An arginine jutting from a helix marked the binding site on this target, a bacterial VOC family protein. Beside it ran a loop bearing a leucine, two prolines and a glutamate.

Target: MEARFGHVNLVARDWRALAAFYIRVFGCSLVPPERDYQGPELSAGTGVPEAALRGVHLRLPGLGSEGPTLEIYEYAQELDRPPSAANRHGFGHLAFAVPDVEAARSIVLGEGGEPVGDVVTLQTSDGRHVTWAYVTDPEGNILELQSWAPA

Starting nanobody: QVQLVESGGGLVQPGGSLRLSCVASGFSISSISNISLGWFRQAPGKEREGLSLILGKDPSITSYSDSVKGRFTISRDNAKNTVYLQMNSLKPEDTAVYYCVAFISRKKNSTDYWGQGTQVTVSS

Folding the sequences together gives this model.
Amino acid sequence: MEARFGHVNLVARDWRALAAFYIRVFGCSLVPPERDYQGPELSAGTGVPEAALRGVHLRLPGLGSEGPTLEIYEYAQELDRPPSAANRHGFGHLAFAVPDVEAARSIVLGEGGEPVGDVVTLQTSDGRHVTWAYVTDPEGNILELQSWAPA
Amino acid sequence: QVQLVESGGGLVQPGGSLRLSCVASGFSISSISNISLGWFRQAPGKEREGLSLILGKDPSITSYSDSVKGRFTISRDNAKNTVYLQMNSLKPEDTAVYYCVAFISRKKNSTDYWGQGTQVTVSS
Repeated sequence: MEARFGHVNLVARDWRALAAFYIRVFGCSLVPPERDYQGPELSAGTGVPEAALRGVHLRLPGLGSEGPTLEIYEYAQELDRPPSAANRHGFGHLAFAVPDVEAARSIVLGEGGEPVGDVVTLQTSDGRHVTWAYVTDPEGNILELQSWAPA
Repeated sequence: QVQLVESGGGLVQPGGSLRLSCVASGFSISSISNISLGWFRQAPGKEREGLSLILGKDPSITSYSDSVKGRFTISRDNAKNTVYLQMNSLKPEDTAVYYCVAFISRKKNSTDYWGQGTQVTVSS
């Protein structure tokens, strides 16, 4: 079986506001059409009784027009989740490579994100430096900001 | 009948600017909540490429492809039922037929409407 990475999904409280965050902060782009689904096939496929959802795909930056997407869906039937934590079981975080982690962190916080930890720089065994930080988007999903510098 | 008509294409030198217009008829661009409006292009021998979209319900939400980000700006005028693409710092690679598009979502289906296209040629 040959596979190609397609997308990552976020389940959102407010899909439009969350999509706007990723567009403004990371330069994602809308992939039409908007989704507005319901019906027995959706309920069967998701395992959610009487499922109904709306949302959009966003093209993730830097990988061309055929690259993977971030799918942001808002369900009519929502379940709350525990507070975010980097060490919570499940999907942990999405990572974005950025030119300047400190600057990107400031932009995230100014757009409604929250800090998770400090900015850290490590030297890897090949002599390069990786700078990274964990933050959240406005809905508490953890993001890693990272940049690499030569030795 | 939904109809989109583009205008404003033409020949321009590298570094120049053009403003494309797309007049919509058969619907109001401000009244349909599940509509995305925008621009695609197709260069000779290449696949159609999405450039920019603006949401009908929330026009503050706009996006751009990497190839045009920072050079092109989408906007709209609800009173004129028109969507615009301001294209600055044009390059020979921007030579293409430019299409206005409307994507309208329904619960089980979506429908897309395309204009006939307008040619933009960037050459010295």

None of these binders was made or assayed; all structures and outcomes were computed. Numbering is sequential along each chain and follows no antibody scheme. Each variant was compared with its parent, the best design up to that point.

## Variant 1: S110L

With S110L in place, predicted binding was far weaker than the parent's. The CDR3 serine had rested against target P33, whereas the leucine variant could not be placed reliably. A hydrophobic side chain may be unwelcome here, even beside a proline.

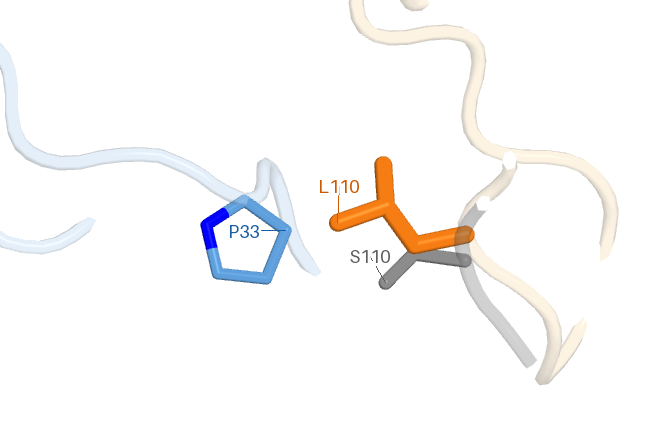
S110L is shown near target P33, with the old side chain gray, the new one orange and the target blue. Here and below, any dashes link polar atoms that lie close in one sampled model; the description keeps to bonds found in a majority of the models.

## Variant 2: I61W and K107Y

I61W with K107Y was predicted to make a far worse binder. In CDR2, I61 had lain against target R16 and A20, while K107 in CDR3 hydrogen-bonded to target Q38. No dependable pose emerged, and either aromatic ring might have crowded the interface.

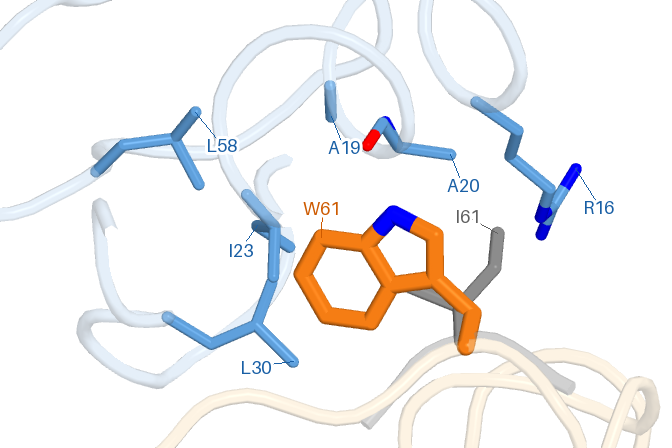
I61W is overlaid on the parent's pose near target R16, A20 and L30.

## Variant 3: L55N

I judged L55N a heavy loss for predicted binding. The CDR2 leucine had packed against target L30. The asparagine's contacts were uncertain, but a polar amide probably made a poor partner for that hydrophobic side chain.

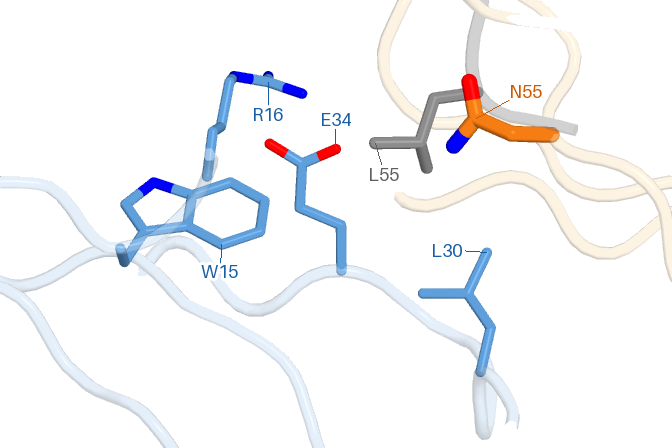
L55N is shown among target W15, R16, L30 and E34.

## Variant 4: I61V

For I61V, computed affinity declined. Valine is one carbon smaller than isoleucine and may have filled the space against target R16 and A20 less well, although no reliable pose confirmed this.

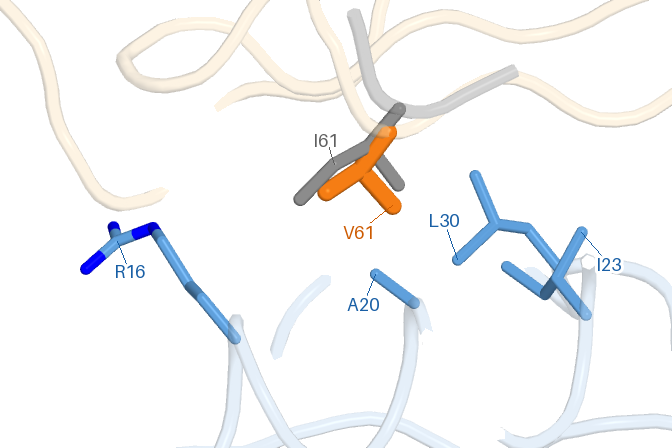
I61V appears beside target R16, A20, I23 and L30.

## Variant 5: N34Q and I61Q

Under N34Q and I61Q, expected affinity fell sharply. N34 in CDR1 had hydrogen-bonded to target D36 and R54. Lengthening that amide could have spoiled its geometry, or making binder position 61 polar could have weakened packing. The variant's placement was too uncertain to tell.

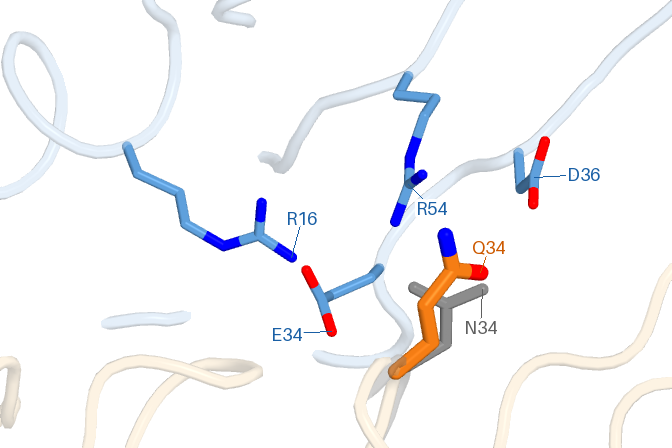
N34Q is overlaid on the parent's pose near target D36 and R54.

## Variant 6: S105T and S110K

The variant with S105T and S110K showed essentially unchanged predicted binding and was not kept. In CDR3, T105 preserved the serine's hydrogen bond to the backbone of target E34 but lost its packing there. Binder K107 also stopped packing against target Q38.

Binder K110 still met target P33 and added packing and a hydrogen bond with Y37, but approached the like-charged R35. Gains and losses may have cancelled.

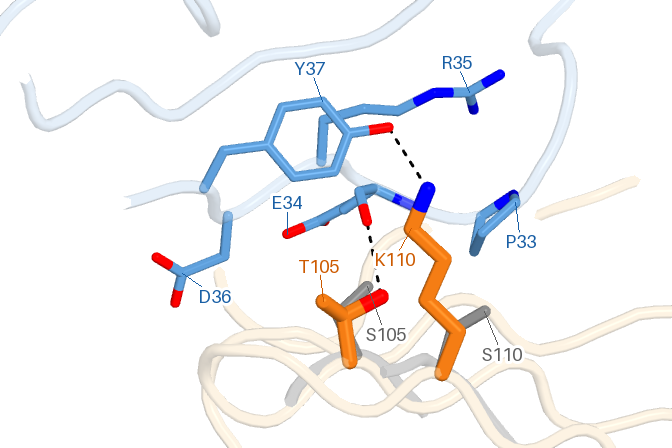
S105T and S110K are shown along target P33 through Y37.

## Variant 7: L53T and K107N

With L53T and K107N in place, modelled binding was weaker. L53 in CDR2 had covered target L30 and P32, and binder K107 had reached target Q38. Either shorter, polar replacement might have fallen short of its partners, but the new contacts remained unresolved.

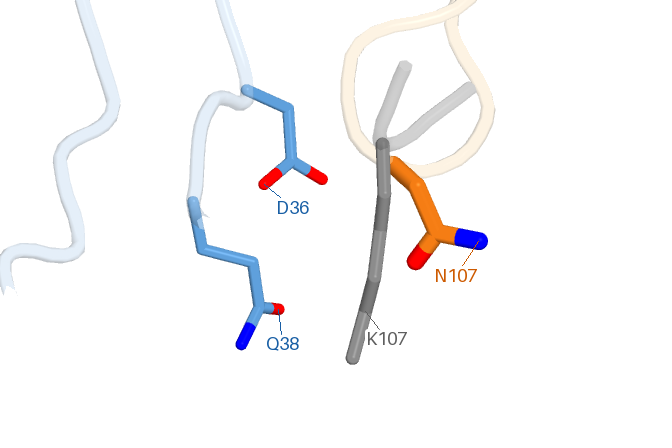
K107N is overlaid on the parent's pose near target D36 and Q38.

## Variant 8: I35E and S110M

I35E with S110M gave what was predicted to be a much poorer binder, with no trustworthy pose. I35 in CDR1 had only grazed target E34, where a glutamate could bring repulsion. Methionine also put a hydrophobic group at binder position 110, so either change could have been responsible.

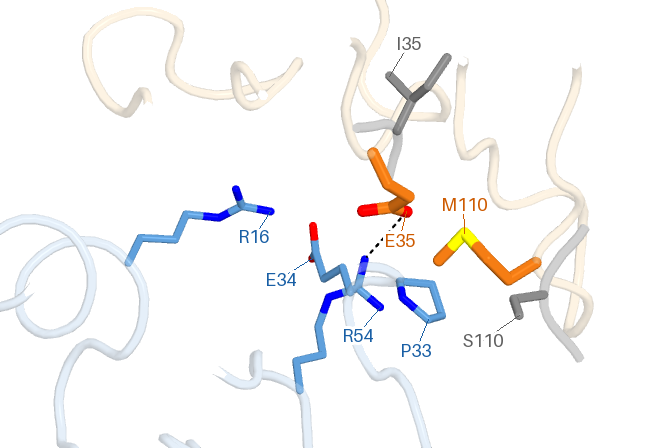
I35E and S110M appear with target R16, P33, E34 and R54.

## Variant 9: K57E and S105Y

I counted K57E with S105Y as a large predicted loss. K57 in CDR2 had leaned on target R16, and binder S105 had hydrogen-bonded to the target backbone. Glutamate might seem suited to arginine, while tyrosine might overfill the serine's place, but the changes were not separated and no clear pose resulted.

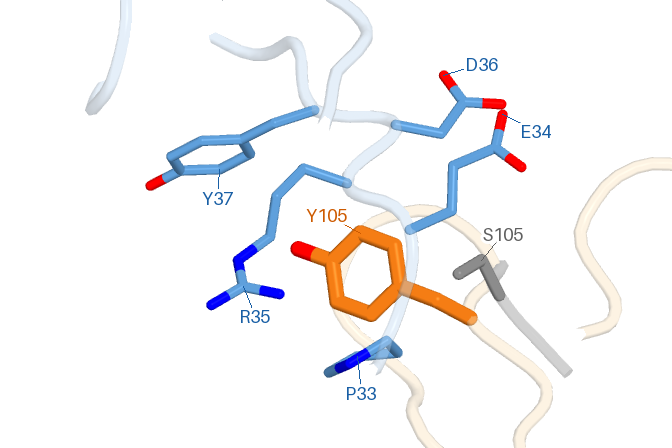
S105Y is shown along target P33 through Y37.

## Variant 10: S36H and S110W

Under S36H and S110W, computed affinity dropped steeply. S36 in CDR1 had brushed target E34, and binder S110 had sat against target P33. The complex could not be modelled with confidence; either ring may have been difficult to accommodate.

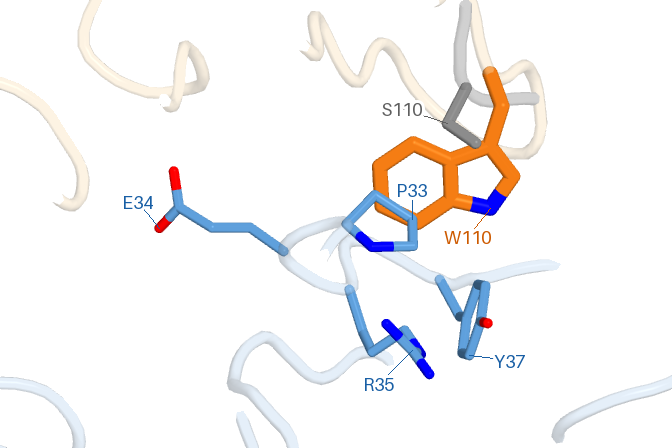
S110W is overlaid on the parent's pose near target P33, R35 and Y37.

## Variant 11: S33E and N34S

The variant with S33E and N34S showed improved predicted binding and became the parent. In CDR1, S33 had scarcely reached target R16 and E34, whereas E33 formed salt bridges with target R16 and R54.

Binder S34 gave up the asparagine's hydrogen bonds to target D36 and R54 and settled against target E34, where binder S105 lost its packing. Charge pairing plausibly outweighed the losses, although neither change was tried alone.

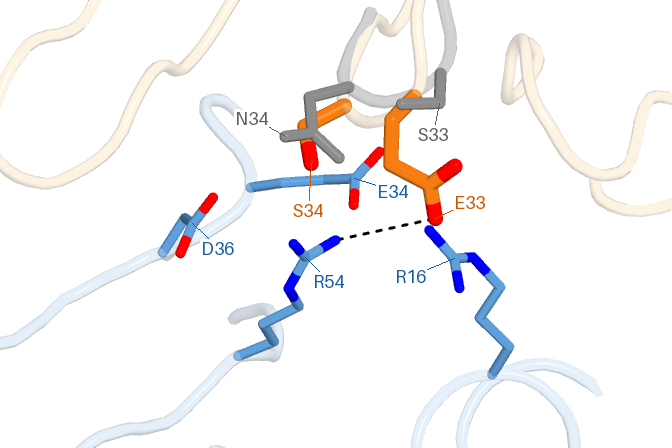
S33E and N34S appear with target R16, E34, D36 and R54.

## Variant 12: R106Y

With R106Y in place, predicted binding was stronger, and the change was carried forward. The CDR3 arginine had made no consistent contact, and the tyrosine only skimmed target D36. The contacts did not explain the gain.

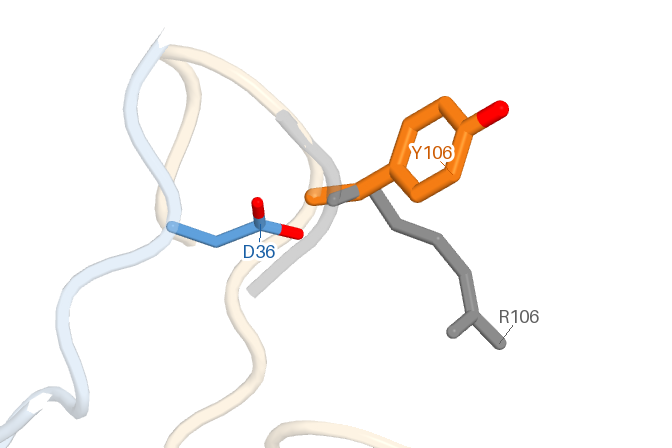
R106Y is shown beside target D36.

## Variant 13: S36N and F103K

S36N with F103K was expected to bind far less well. Binder S36 had lightly touched target P32 in this parent, while F103 in CDR3 lay against target P32 and P33. Aromatic faces suit proline rings, so lysine was a plausible culprit, but the paired change and an uncertain pose left this unproven.

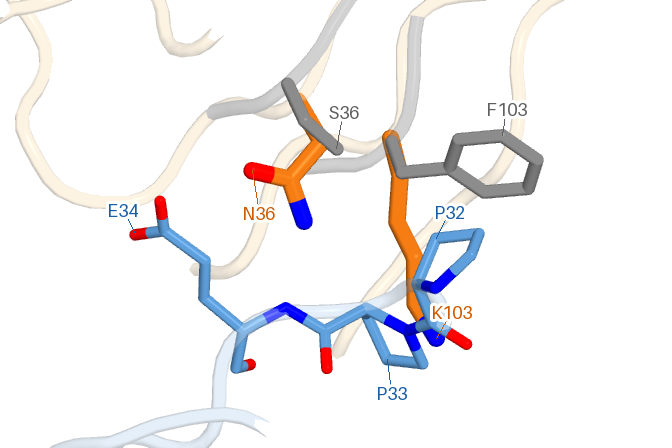
S36N and F103K are overlaid on the parent's pose near target P32, P33 and E34.

## Variant 14: I35M

I rated I35M neutral for predicted binding, and the parent stayed. The isoleucine's glancing contact with target E34 became a hydrogen bond from the methionine's backbone. That bond needs no particular side chain, so methionine itself may have added little.

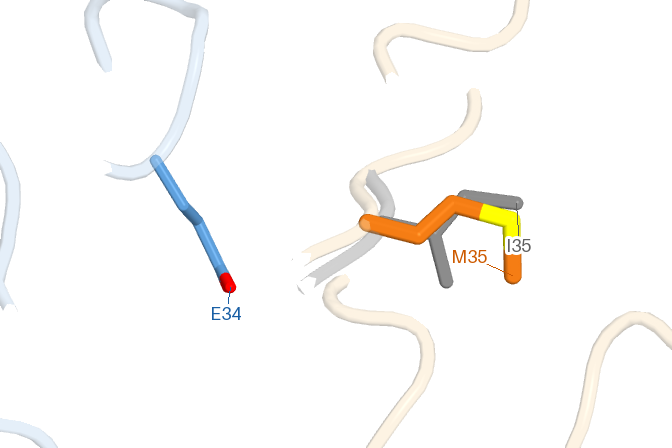
I35M is shown beside target E34.

## Variant 15: K108G

For K108G, computed affinity improved greatly, and the change was kept. The CDR3 lysine had formed a salt bridge with target E41; glycine instead made a backbone-to-backbone hydrogen bond with target D36. Glycine's flexibility probably let the loop settle against that strand, a fit apparently worth more than the charge pair.

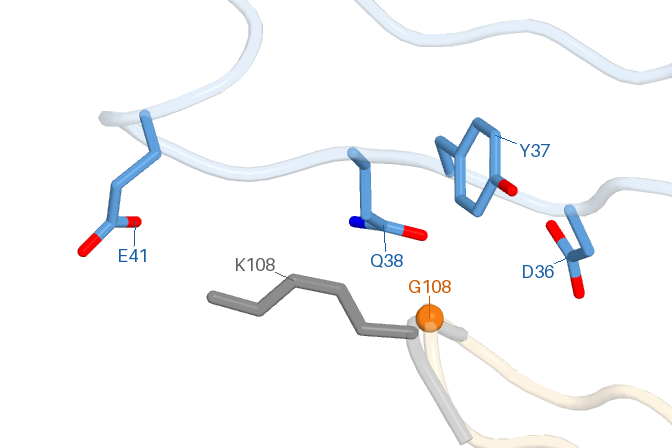
K108G appears with target D36, Y37, Q38 and E41.

## The final design

The best design carried S33E, N34S, R106Y and K108G. It was predicted to bind far better than the start, with a confidently modelled interface.

Final nanobody: QVQLVESGGGLVQPGGSLRLSCVASGFSISSIESISLGWFRQAPGKEREGLSLILGKDPSITSYSDSVKGRFTISRDNAKNTVYLQMNSLKPEDTAVYYCVAFISYKGNSTDYWGQGTQVTVSS

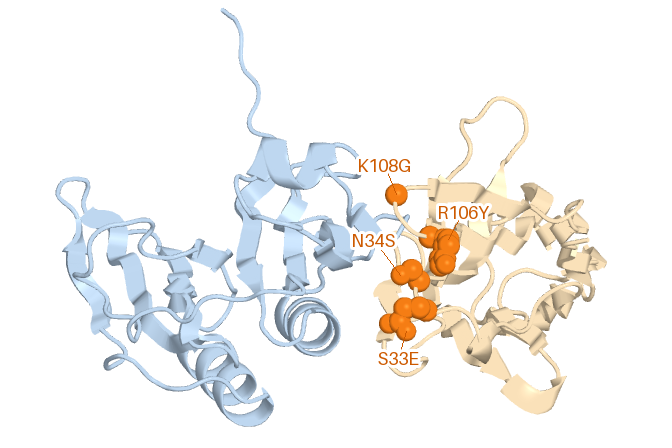
The final complex shows the target in pale blue, the binder in pale orange and the changed side chains as orange spheres.

## What this target wants

The predictions favored a hydrophobic center: binder L53 and L55 over target L30, I61 against target R16 and A20, and aromatic F103 on the two prolines. Around it, they favored an acidic binder E33 facing the target arginines, together with a small S34. Tyrosine at binder position 106 helped for unclear reasons.

The target's backbone offered further anchors, with binder S63 hydrogen-bonding to target L30, S105 to E34, and G108 to D36. Small residues occupied all these binder positions, although S63 was never varied.

Single changes argued against putting asparagine at binder position 55, shortening I61 or placing leucine at 110. Paired changes cautioned, less firmly, against charge at 35 or 103, aromatic bulk at 61, 105 or 107, and other hydrophobic residues at 110.